Sequential mutation of a helical minibinder against a gammaproteobacterial ATPase

The target was an ATPase from Gammaproteobacteria, possibly one domain of a longer protein.

Target sequence: MSDSSAVIRTERAAFEQQTDGWKVMLERELATVPAQVWTWLTDPDHLRQWLAPGEMDLSPGGRVRIEFEMSGEPIDSHIIELEPERHLTYSWSNGDAPRRPLRWDLAPTNSGTRLTLTIGLLPEDQIAISAAGWDAHLQMLEAAVAGVPLSFPVARFKESRSRFEEALSASP

Starting binder sequence: MESRDEKQYEVVKKFFKLYRIIKKNKSSSSSSESIKEIIEEILKKLKSFSDEEIKDILELLPAFMFFNPRFFKR

Folding the sequences together gives this model.
């Protein structure tokens, strides 16, 4: 509490101001093992069900390309850190500059996998909307893993954005 | 059938398809015909939505722009 200026927390999300931007952490519990969750983050046939068509070369410095139908430029970057079934980091960018690290962490639990998405170097005016967009995509991931893929959940996005904006406002 | 979210999402996809055509193409004749068709499809679909559903669609556009780093370089 005394260091709340360092980390702001709300349901399944944490926001931390850093020297050169903001870091957001989003968390989900998925009812399958890390090896299976790993395929949902890396396999093109799985990626298209919740995120976008994409391909990854899963090797040190391997290429990452994700084709958002909704955006102007694809994500086209390289793997920064890789430990199969444990963590994966690449830049959420077209090219490796400016760097915008996106990190996935997978931890086994008694009932499946705890998945943590860490989004780095966000500018202040984009924190809530970016976090809400990723939160909605994580709901799509959870649904796809359960075998019932969803379209983008508009109501969830609006609820999350409002909640995140409120949490960020209350902290200064 | 199709959910409300799915119907709204399909309209968002058409807006971004339109955006990409405009960005890639200058003023070719074939590009103008494609733009007109997509606009007509969007307008037809919007007629079936309430004012609140249309507001939801329009609020989604910035959300998806923020997923692309190029839109953040201001």
């Amino acid at each position: 509490m005394s260091d709340s200026s360092a980390v702001i927390r709300t349901e399944r999300a944490a926001f931390e101001q850093q020297t050169d931007g903001w870091k957001v952490m989003l968390e989900r519990e998925l009812a399958t093992v890390p090896a299976q969750v790993w395929t949902w983050l890396t396999d093109p046939d799985h990626l298209r069900q919740w995120l976008a068509p994409g391909e990854m070369d899963l090797s040190p410095g391997g290429r990452v390309r994700i084709e958002f139908e909704m955006s102007g430029e694809p994500i086209d970057s390289h793997i920064i850190e890789l430990e199969p079934e444990r963590h994966l980091t690449y830049s959420w960018s077209n090219g490796d500059a400016p760097r915008r690290p996106l990190r996935w962490d997978l931890a086994p639990t008694n009932s499946g996998t705890r998945l943590t998405l860490t989004i780095g170097l966000l500018p202040e005016d984009q924190i809530a909307i970016s976090a809400a967009g990723w939160d909605a995509h994580l709901q799509m991931l959870e649904a796809a893993v359960a075998g019932v893929p969803l379209s983008f959940p508009v109501a969830r996005f609006k609820e999350s954005r409002s909640r995140f904006e409120e949490a960020l406002s209350a902290s200064p | 059938m199709e959910s409300r979210d799915e119907k709204q999402y399909e309209v968002v996809k058409k807006f971004f398809k339109l955006y990409r055509i405009i960005k890639k193409n200058k003023s070719s004749s074939s590009s103008s015909e494609s733009i007109k068709e997509i606009i007509e499809e969007i307008l037809k679909k919007l007629k079936s939505f309430s004012d609140e559903e249309i507001k939801d669609i329009l609020e989604l556009l910035p959300a998806f722009m923020f997923f692309n780093p190029r839109f953040f370089k201001r």

All structures and binding effects below are computed estimates, not measurements, and only experiments could confirm them.

Round 1 combined p.Ile57Thr + p.Pro62Leu + p.Phe67Val, all in the binder's third helix. So, the triple variant versus the parent sequence: the variant was predicted to bind tighter, and it became the new parent sequence. The starting binder had not been placed on the target with any confidence, so there were no old contacts to compare. In the new model, binder Val67 lay against target Ser130, while Thr57 and Leu62 had no lasting contact with the target. The contacts therefore explain little of the gain, and it cannot be assigned to any one of the three mutations.

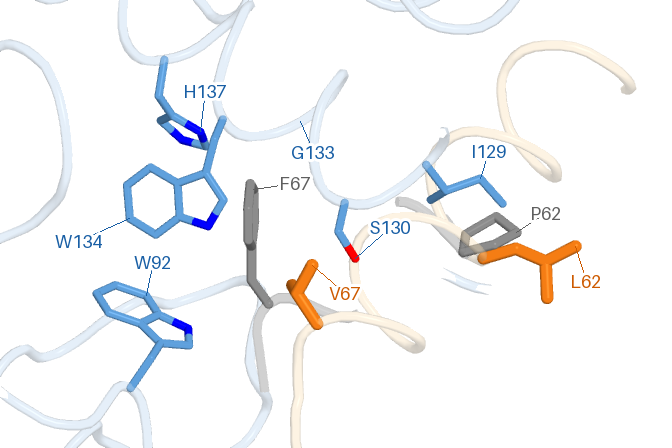
Close-up of p.Phe67Val and p.Pro62Leu with target residues Trp92, Ile129, Ser130, Gly133, Trp134 and His137; the old side chain is gray, the new one orange and the target's residues blue. Here and below, any dashes link polar atoms that lie close in one sampled model; the discussion ignores those that don't recur across predictions.

Round 2 tested p.Phe64Gly, also in helix 3. The p.Phe64Gly form of the binder was predicted to grip the target less tightly, and the parent sequence was kept. In the parent, the Phe64 ring sat among target Phe68, Met70, His137 and Phe152, a largely nonpolar and aromatic group. With glycine, the modelling no longer gave a trustworthy placement. A likely reason is that glycine has no side chain with which to fill that space.

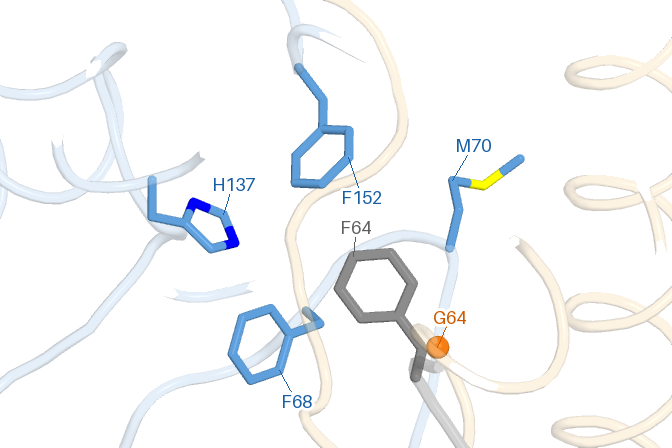
Close-up of p.Phe64Gly with target residues Phe68, Met70, His137 and Phe152.

Round 3 tested p.Lys13Asn in the binder's first helix. The mutation appeared to impair binding to the target strongly, by the model's estimate, and was not carried forward. Lys13 had formed a salt bridge with target Glu69 and rested on Met70; the asparagine variant had no reliable pose. Asparagine is uncharged and shorter, so it probably could not replace the attraction to the acidic Glu69.

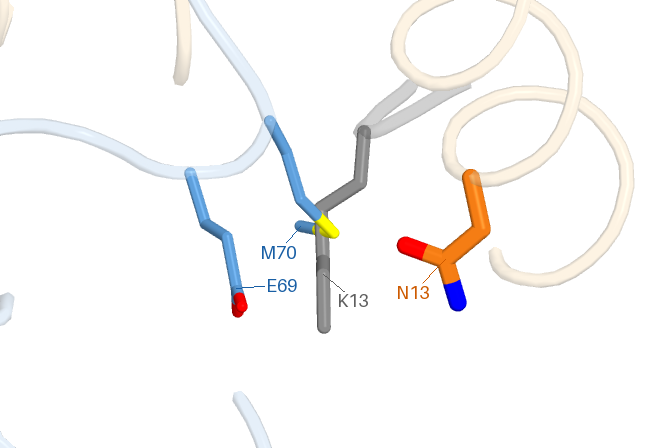
Close-up of p.Lys13Asn with target residues Glu69 and Met70.

Round 4 combined p.Ala63Pro + p.Val67Leu in helix 3 with p.Arg74Lys at the C-terminal end. So, this variant versus the parent sequence: it was predicted to bind more weakly, and the parent sequence stood. Ala63 had been in contact with target Phe157 and Val67 with Ser130, while Arg74 made only slight contact with Pro98 and Pro123. None of these could be traced in the variant, whose pose was uncertain. Proline tends to disrupt helices, which makes p.Ala63Pro a plausible contributor, but the mutations were not separated.

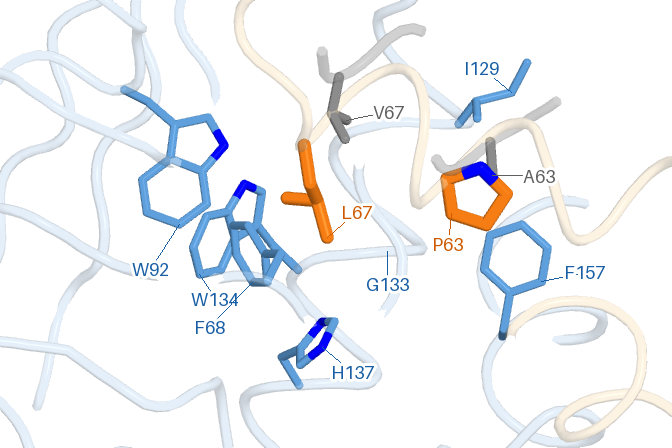
Close-up of p.Val67Leu and p.Ala63Pro with target residues Phe68, Trp92, Ile129, Gly133, Trp134, His137 and Phe157.

Round 5 combined p.Arg20Gly in helix 1 with p.Arg70Tyr + p.Arg74Tyr in the C-terminal tail. The triple-mutant form of the binder was predicted to grip the target less tightly, so the parent sequence was retained. The Arg20 side chain had hydrogen-bonded to the backbone of target Glu69 and covered Gly72. Arg70 had lain beside Glu73 and Asn94, and Arg74 had only grazed the target. The variant's own pose was not dependable. Glycine cannot make the side-chain hydrogen bond of Arg20, which may account for part of the loss, although the tyrosines could also have contributed.

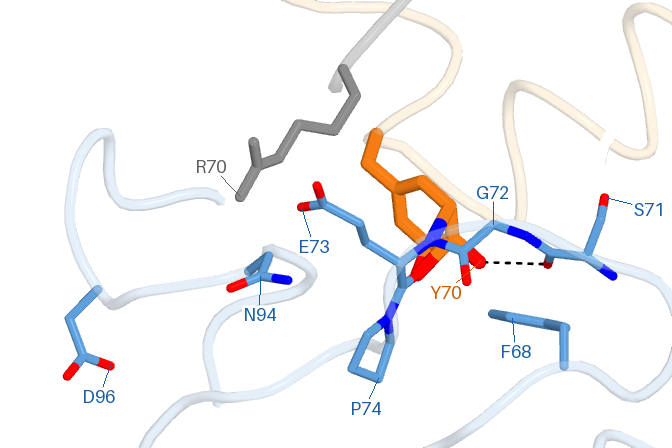
Close-up of p.Arg70Tyr with target residues Phe68, Ser71, Gly72, Glu73, Pro74, Asn94 and Asp96.

Round 6 combined p.Lys13Ser in helix 1 with p.Asp56His + p.Phe66Leu in helix 3. Together these mutations appeared, in the predictions, to impair binding to the target severely, and none was kept. Lys13 had paired with target Glu69, Asp56 had formed a salt bridge with Lys158, and Phe66 had touched Gln126 and Ile129. No confident model of the variant was available to show what replaced them. Serine cannot carry the charge of Lys13, nor does histidine offer the negative charge of Asp56, so lost charge pairing is a reasonable but unproven explanation.

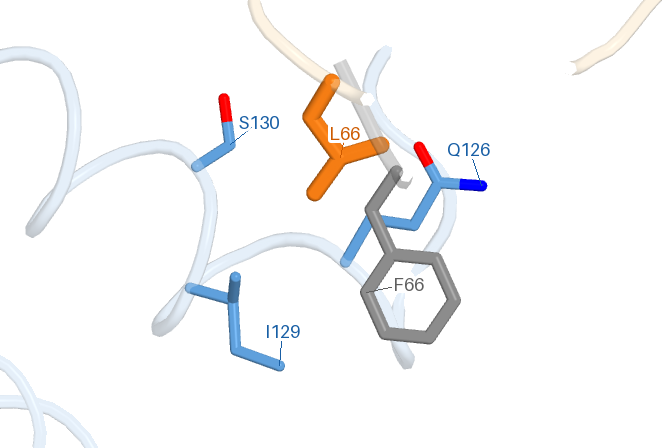
Close-up of p.Phe66Leu with target residues Gln126, Ile129 and Ser130.

Round 7 combined p.Phe64His + p.Asn68Gln, both in helix 3. So, the double variant versus the parent sequence: it was predicted to bind tighter, and both mutations were carried forward. His64 kept contact with target Met70 and Phe152 but gave up Phe68 and His137. Asn68 had bonded through its side chain to the backbone of Ser71; Gln68 instead hydrogen-bonded to Ser71 itself and also reached Phe68. The greater length of glutamine may explain that added reach. In helix 1, Asp5 gained a salt bridge and Gln8 a hydrogen bond, both with target Lys158. The separate effects of the two mutations remain unknown.

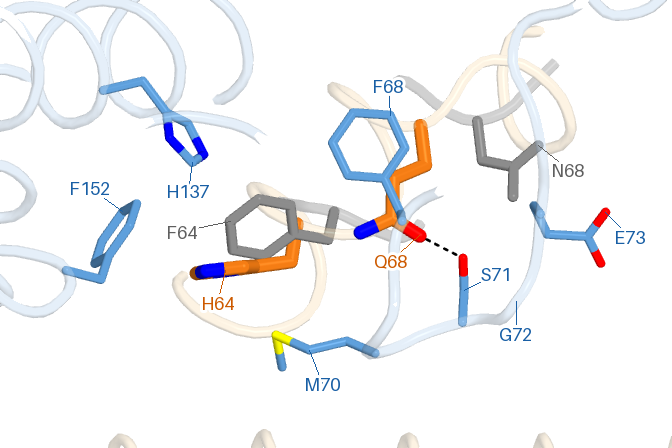
Close-up of p.Asn68Gln and p.Phe64His with target residues Phe68, Met70, Ser71, Gly72, Glu73, His137 and Phe152.

Round 8 tested p.Pro69Asn, in the loop just after helix 3. The p.Pro69Asn form of the binder was predicted to grip the target much more tightly, and it became the parent sequence. Pro69 had rested on target Ile75, Trp92 and Ser93, and its backbone had hydrogen-bonded to Arg100. Asn69 was modelled against Glu73 instead, while the neighboring Gln68 side chain gained a hydrogen bond to the backbone of Ser71. The listed contacts at position 69 became fewer, not more, so they do not explain a gain of this size. Relief from proline's rigid backbone is one possibility.

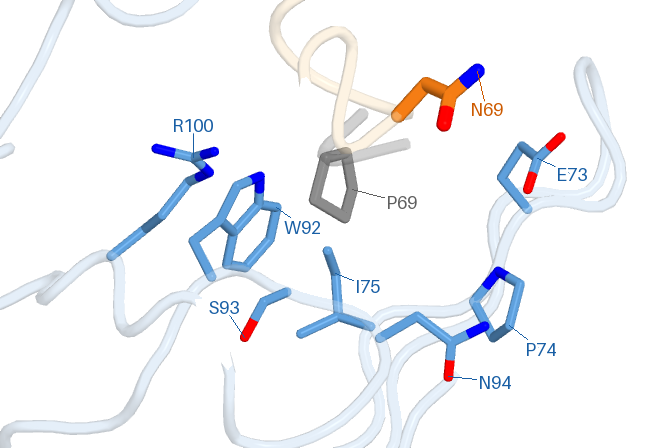
Close-up of p.Pro69Asn with target residues Glu73, Pro74, Ile75, Trp92, Ser93, Asn94 and Arg100.

Round 9 tested p.Phe66Leu alone, in helix 3. The mutation appeared to have almost no effect on predicted binding to the target, and the parent sequence was left unchanged. Both Phe66 and Leu66 lay against target Gln126, Ile129 and Ser130. Both side chains are sizeable and nonpolar, which probably makes them interchangeable here. The result also suggests that this mutation was not the main cause of the loss in round 6, although the parent sequence had changed since then.

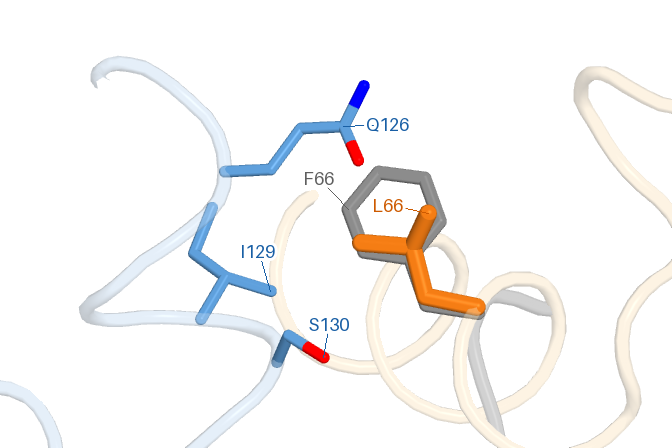
Close-up of p.Phe66Leu with target residues Gln126, Ile129 and Ser130.

Round 10 combined p.Phe16Leu in helix 1, p.Leu60Ile in helix 3 and p.Asn69Ser in the following loop. So, this variant versus the parent sequence: it was predicted to bind more weakly, and it was set aside. Leu16 kept target Met70 but lost Ser71. Ile60 touched the same Phe152, Val154 and Phe157 as Leu60 had. Ser69 exchanged contact with Glu73 for hydrogen bonds with Trp92. Elsewhere, the side chains of Arg20, Lys23 and Gln68 lost hydrogen bonds to the target's backbone around Met70 to Gly72. Those losses fit the weaker prediction, but which mutation caused them is unclear.

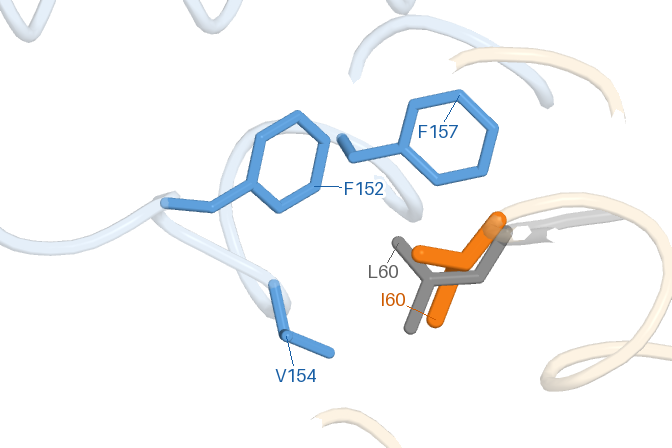
Close-up of p.Leu60Ile with target residues Phe152, Val154 and Phe157.

Round 11 combined p.Glu59Leu + p.Phe66Leu in helix 3 with p.Arg70Val in the tail. The triple-mutant form of the binder was predicted to grip the target more tightly, and all three mutations entered the parent sequence. Glu59 had formed a salt bridge with target Arg161; Leu59 gave that up but still lay against Ile129 and Arg161. Leu66 kept Gln126 and Ile129. Arg70 had been close to the like-charged target Arg100, whereas Val70 made only light contact with Ser71 and Glu73. Removing that repulsion may have helped. Since p.Phe66Leu was nearly neutral alone, the gain more likely came from the other two, singly or together.

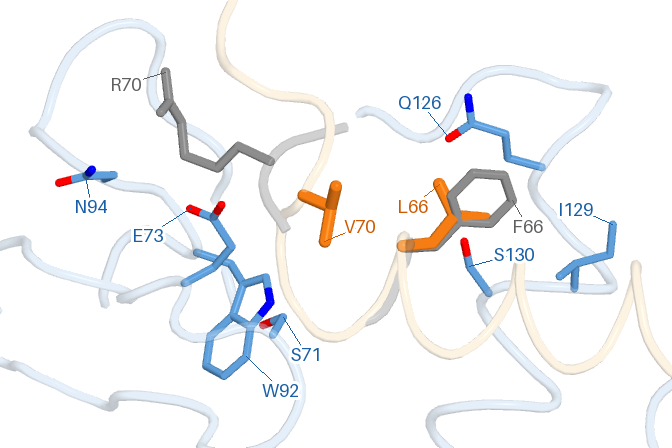
Close-up of p.Phe66Leu and p.Arg70Val with target residues Ser71, Glu73, Trp92, Asn94, Gln126, Ile129 and Ser130.

Round 12 combined p.Lys13Glu in helix 1, p.Ser28Asp in a loop and p.Glu33Lys in helix 2. These mutations together appeared to have little effect on predicted binding to the target, and were not adopted. By this stage Lys13 only brushed target Met70, as Glu13 did, and positions 28 and 33 had no stable contact before or after. The earlier salt bridge from Lys13 to Glu69 was absent from this parent, which probably explains why even a reversed charge was tolerated.

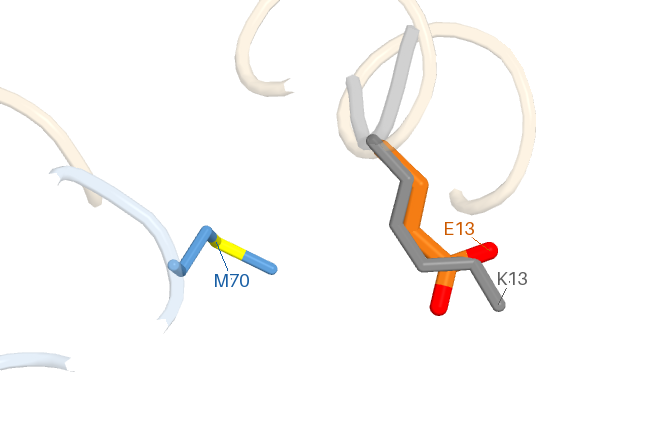
Close-up of p.Lys13Glu with target residue Met70.

Round 13 combined p.Asp5Glu + p.Gln8Arg + p.Phe16Val, all in helix 1. So, the triple variant versus the parent sequence: it was predicted to bind far more weakly, and the parent sequence remained. Asp5 had contacted target Val154 and formed a salt bridge with Lys158, Gln8 had hydrogen-bonded to Lys158, and Phe16 had covered Met70 and Ser71. The variant had no dependable pose. Arginine at position 8 would bring positive charge towards the positive Lys158, a likely source of trouble, but the other two mutations cannot be excluded.

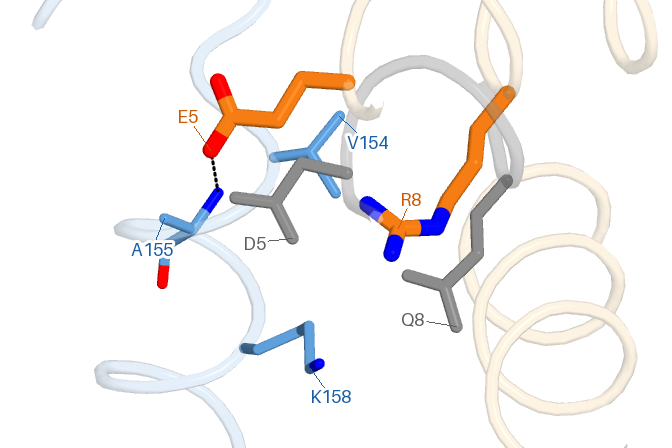
Close-up of p.Asp5Glu and p.Gln8Arg with target residues Val154, Ala155 and Lys158.

Round 14 combined p.Glu10Ala in helix 1 with p.Phe71Pro + p.Phe72Pro in the tail. This form of the binder was predicted to grip the target about as tightly as before, and the parent sequence was kept. Positions 10 and 71 had no lasting target contact in either model. Phe72 had lain against target Arg100, while Pro72 lay against Glu73. The tail contact was probably too peripheral to matter much.

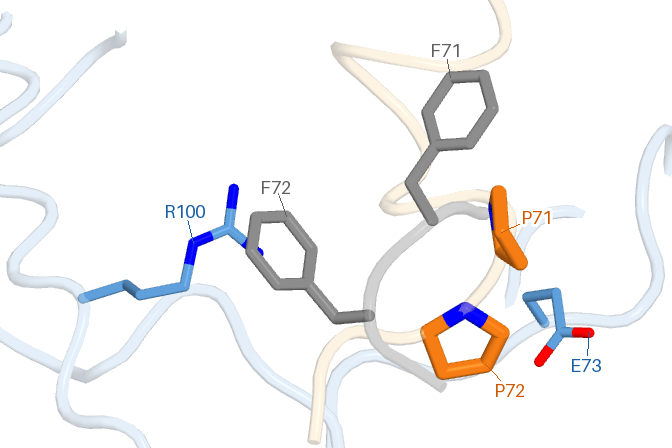
Close-up of p.Phe72Pro and p.Phe71Pro with target residues Glu73 and Arg100.

Round 15 tested p.Glu40Ala in helix 2. The mutation appeared to have little or no effect on predicted binding to the target, and was not carried forward. Neither side chain touched the target. Some contacts shifted elsewhere, including loss of the Asp56 salt bridge with target Arg161, but without a clear net change. Distance from the interface is the simplest explanation.

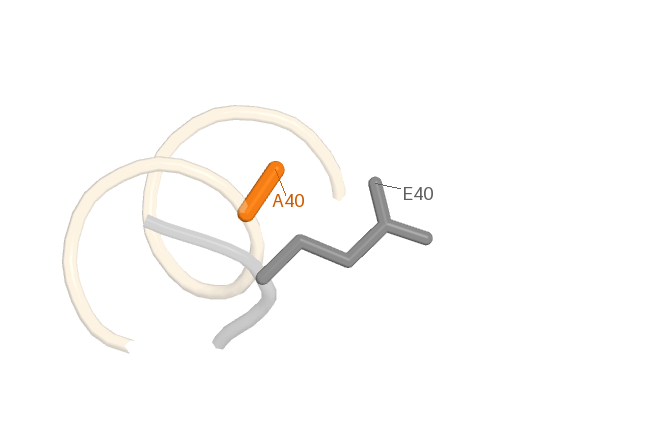
Close-up of p.Glu40Ala, with no target residue close enough to be drawn.

Round 16 combined p.Ser3Thr near the N-terminus with p.Ile38Thr in helix 2. So, the double variant versus the parent sequence: the two were predicted to bind about the same, and the parent sequence stayed. None of the old or new side chains had a stable target contact, which fits the flat result.

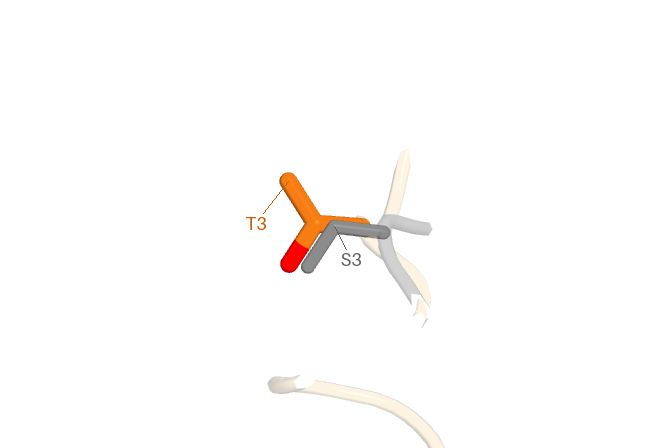
Close-up of p.Ser3Thr, with no target residue close enough to be drawn.

The best design overall was therefore the parent sequence established in round 11, predicted to bind far better than the starting binder and modelled with a confident interface.

Final binder sequence: MESRDEKQYEVVKKFFKLYRIIKKNKSSSSSSESIKEIIEEILKKLKSFSDEEIKDTLLLLLAHMLVQNVFFKR

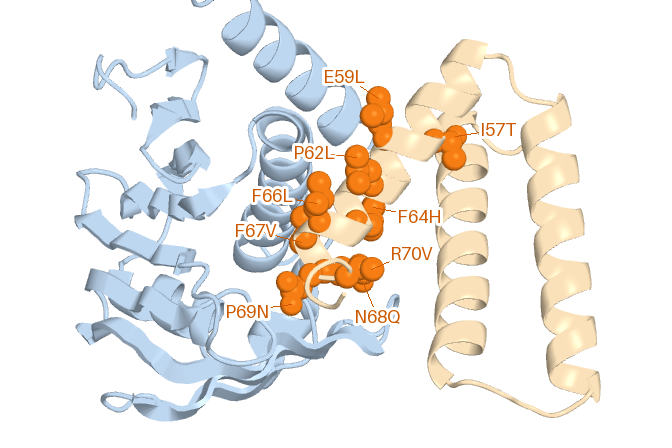
The whole final complex, with the target pale blue, the binder pale orange and the side chains that differ from the start shown as orange spheres.

Taken together, the predictions favor a binder that presents helices 1 and 3 to this target. In helix 3, positions 59, 60, 62, 66 and 67 call for nonpolar side chains facing target residues such as Ile129, Phe152, Phe157 and Trp134; at position 66, leucine served as well as phenylalanine. Position 63 suits small alanine, and proline there is best avoided, though it was tested only in a group. Position 64 needs a real side chain: histidine was accepted alongside p.Asn68Gln, whereas glycine alone was unfavorable. Glutamine at 68 can hydrogen-bond with Ser71, and asparagine at 69 was strongly preferred to proline, with a hydrogen bond to Arg100 in the final model.

In helix 1, the predictions favor acidic Asp5 and uncharged, polar Gln8 near Lys158, aromatic Tyr9 and Phe16 around Met70, and Tyr19, Arg20 and Lys23 along the stretch from Met70 to Glu73. Changes at 5, 8, 16 and 20 were tried only in combinations, so their individual importance is unsettled. Lys13 mattered while it paired with Glu69, but not once that contact had gone. Asp56 offers negative charge to Lys158 and Arg161. Extra positive charge near Lys158, Arg100 or Arg161 is best avoided, while helix 2 and the last tail residues appear to leave more freedom.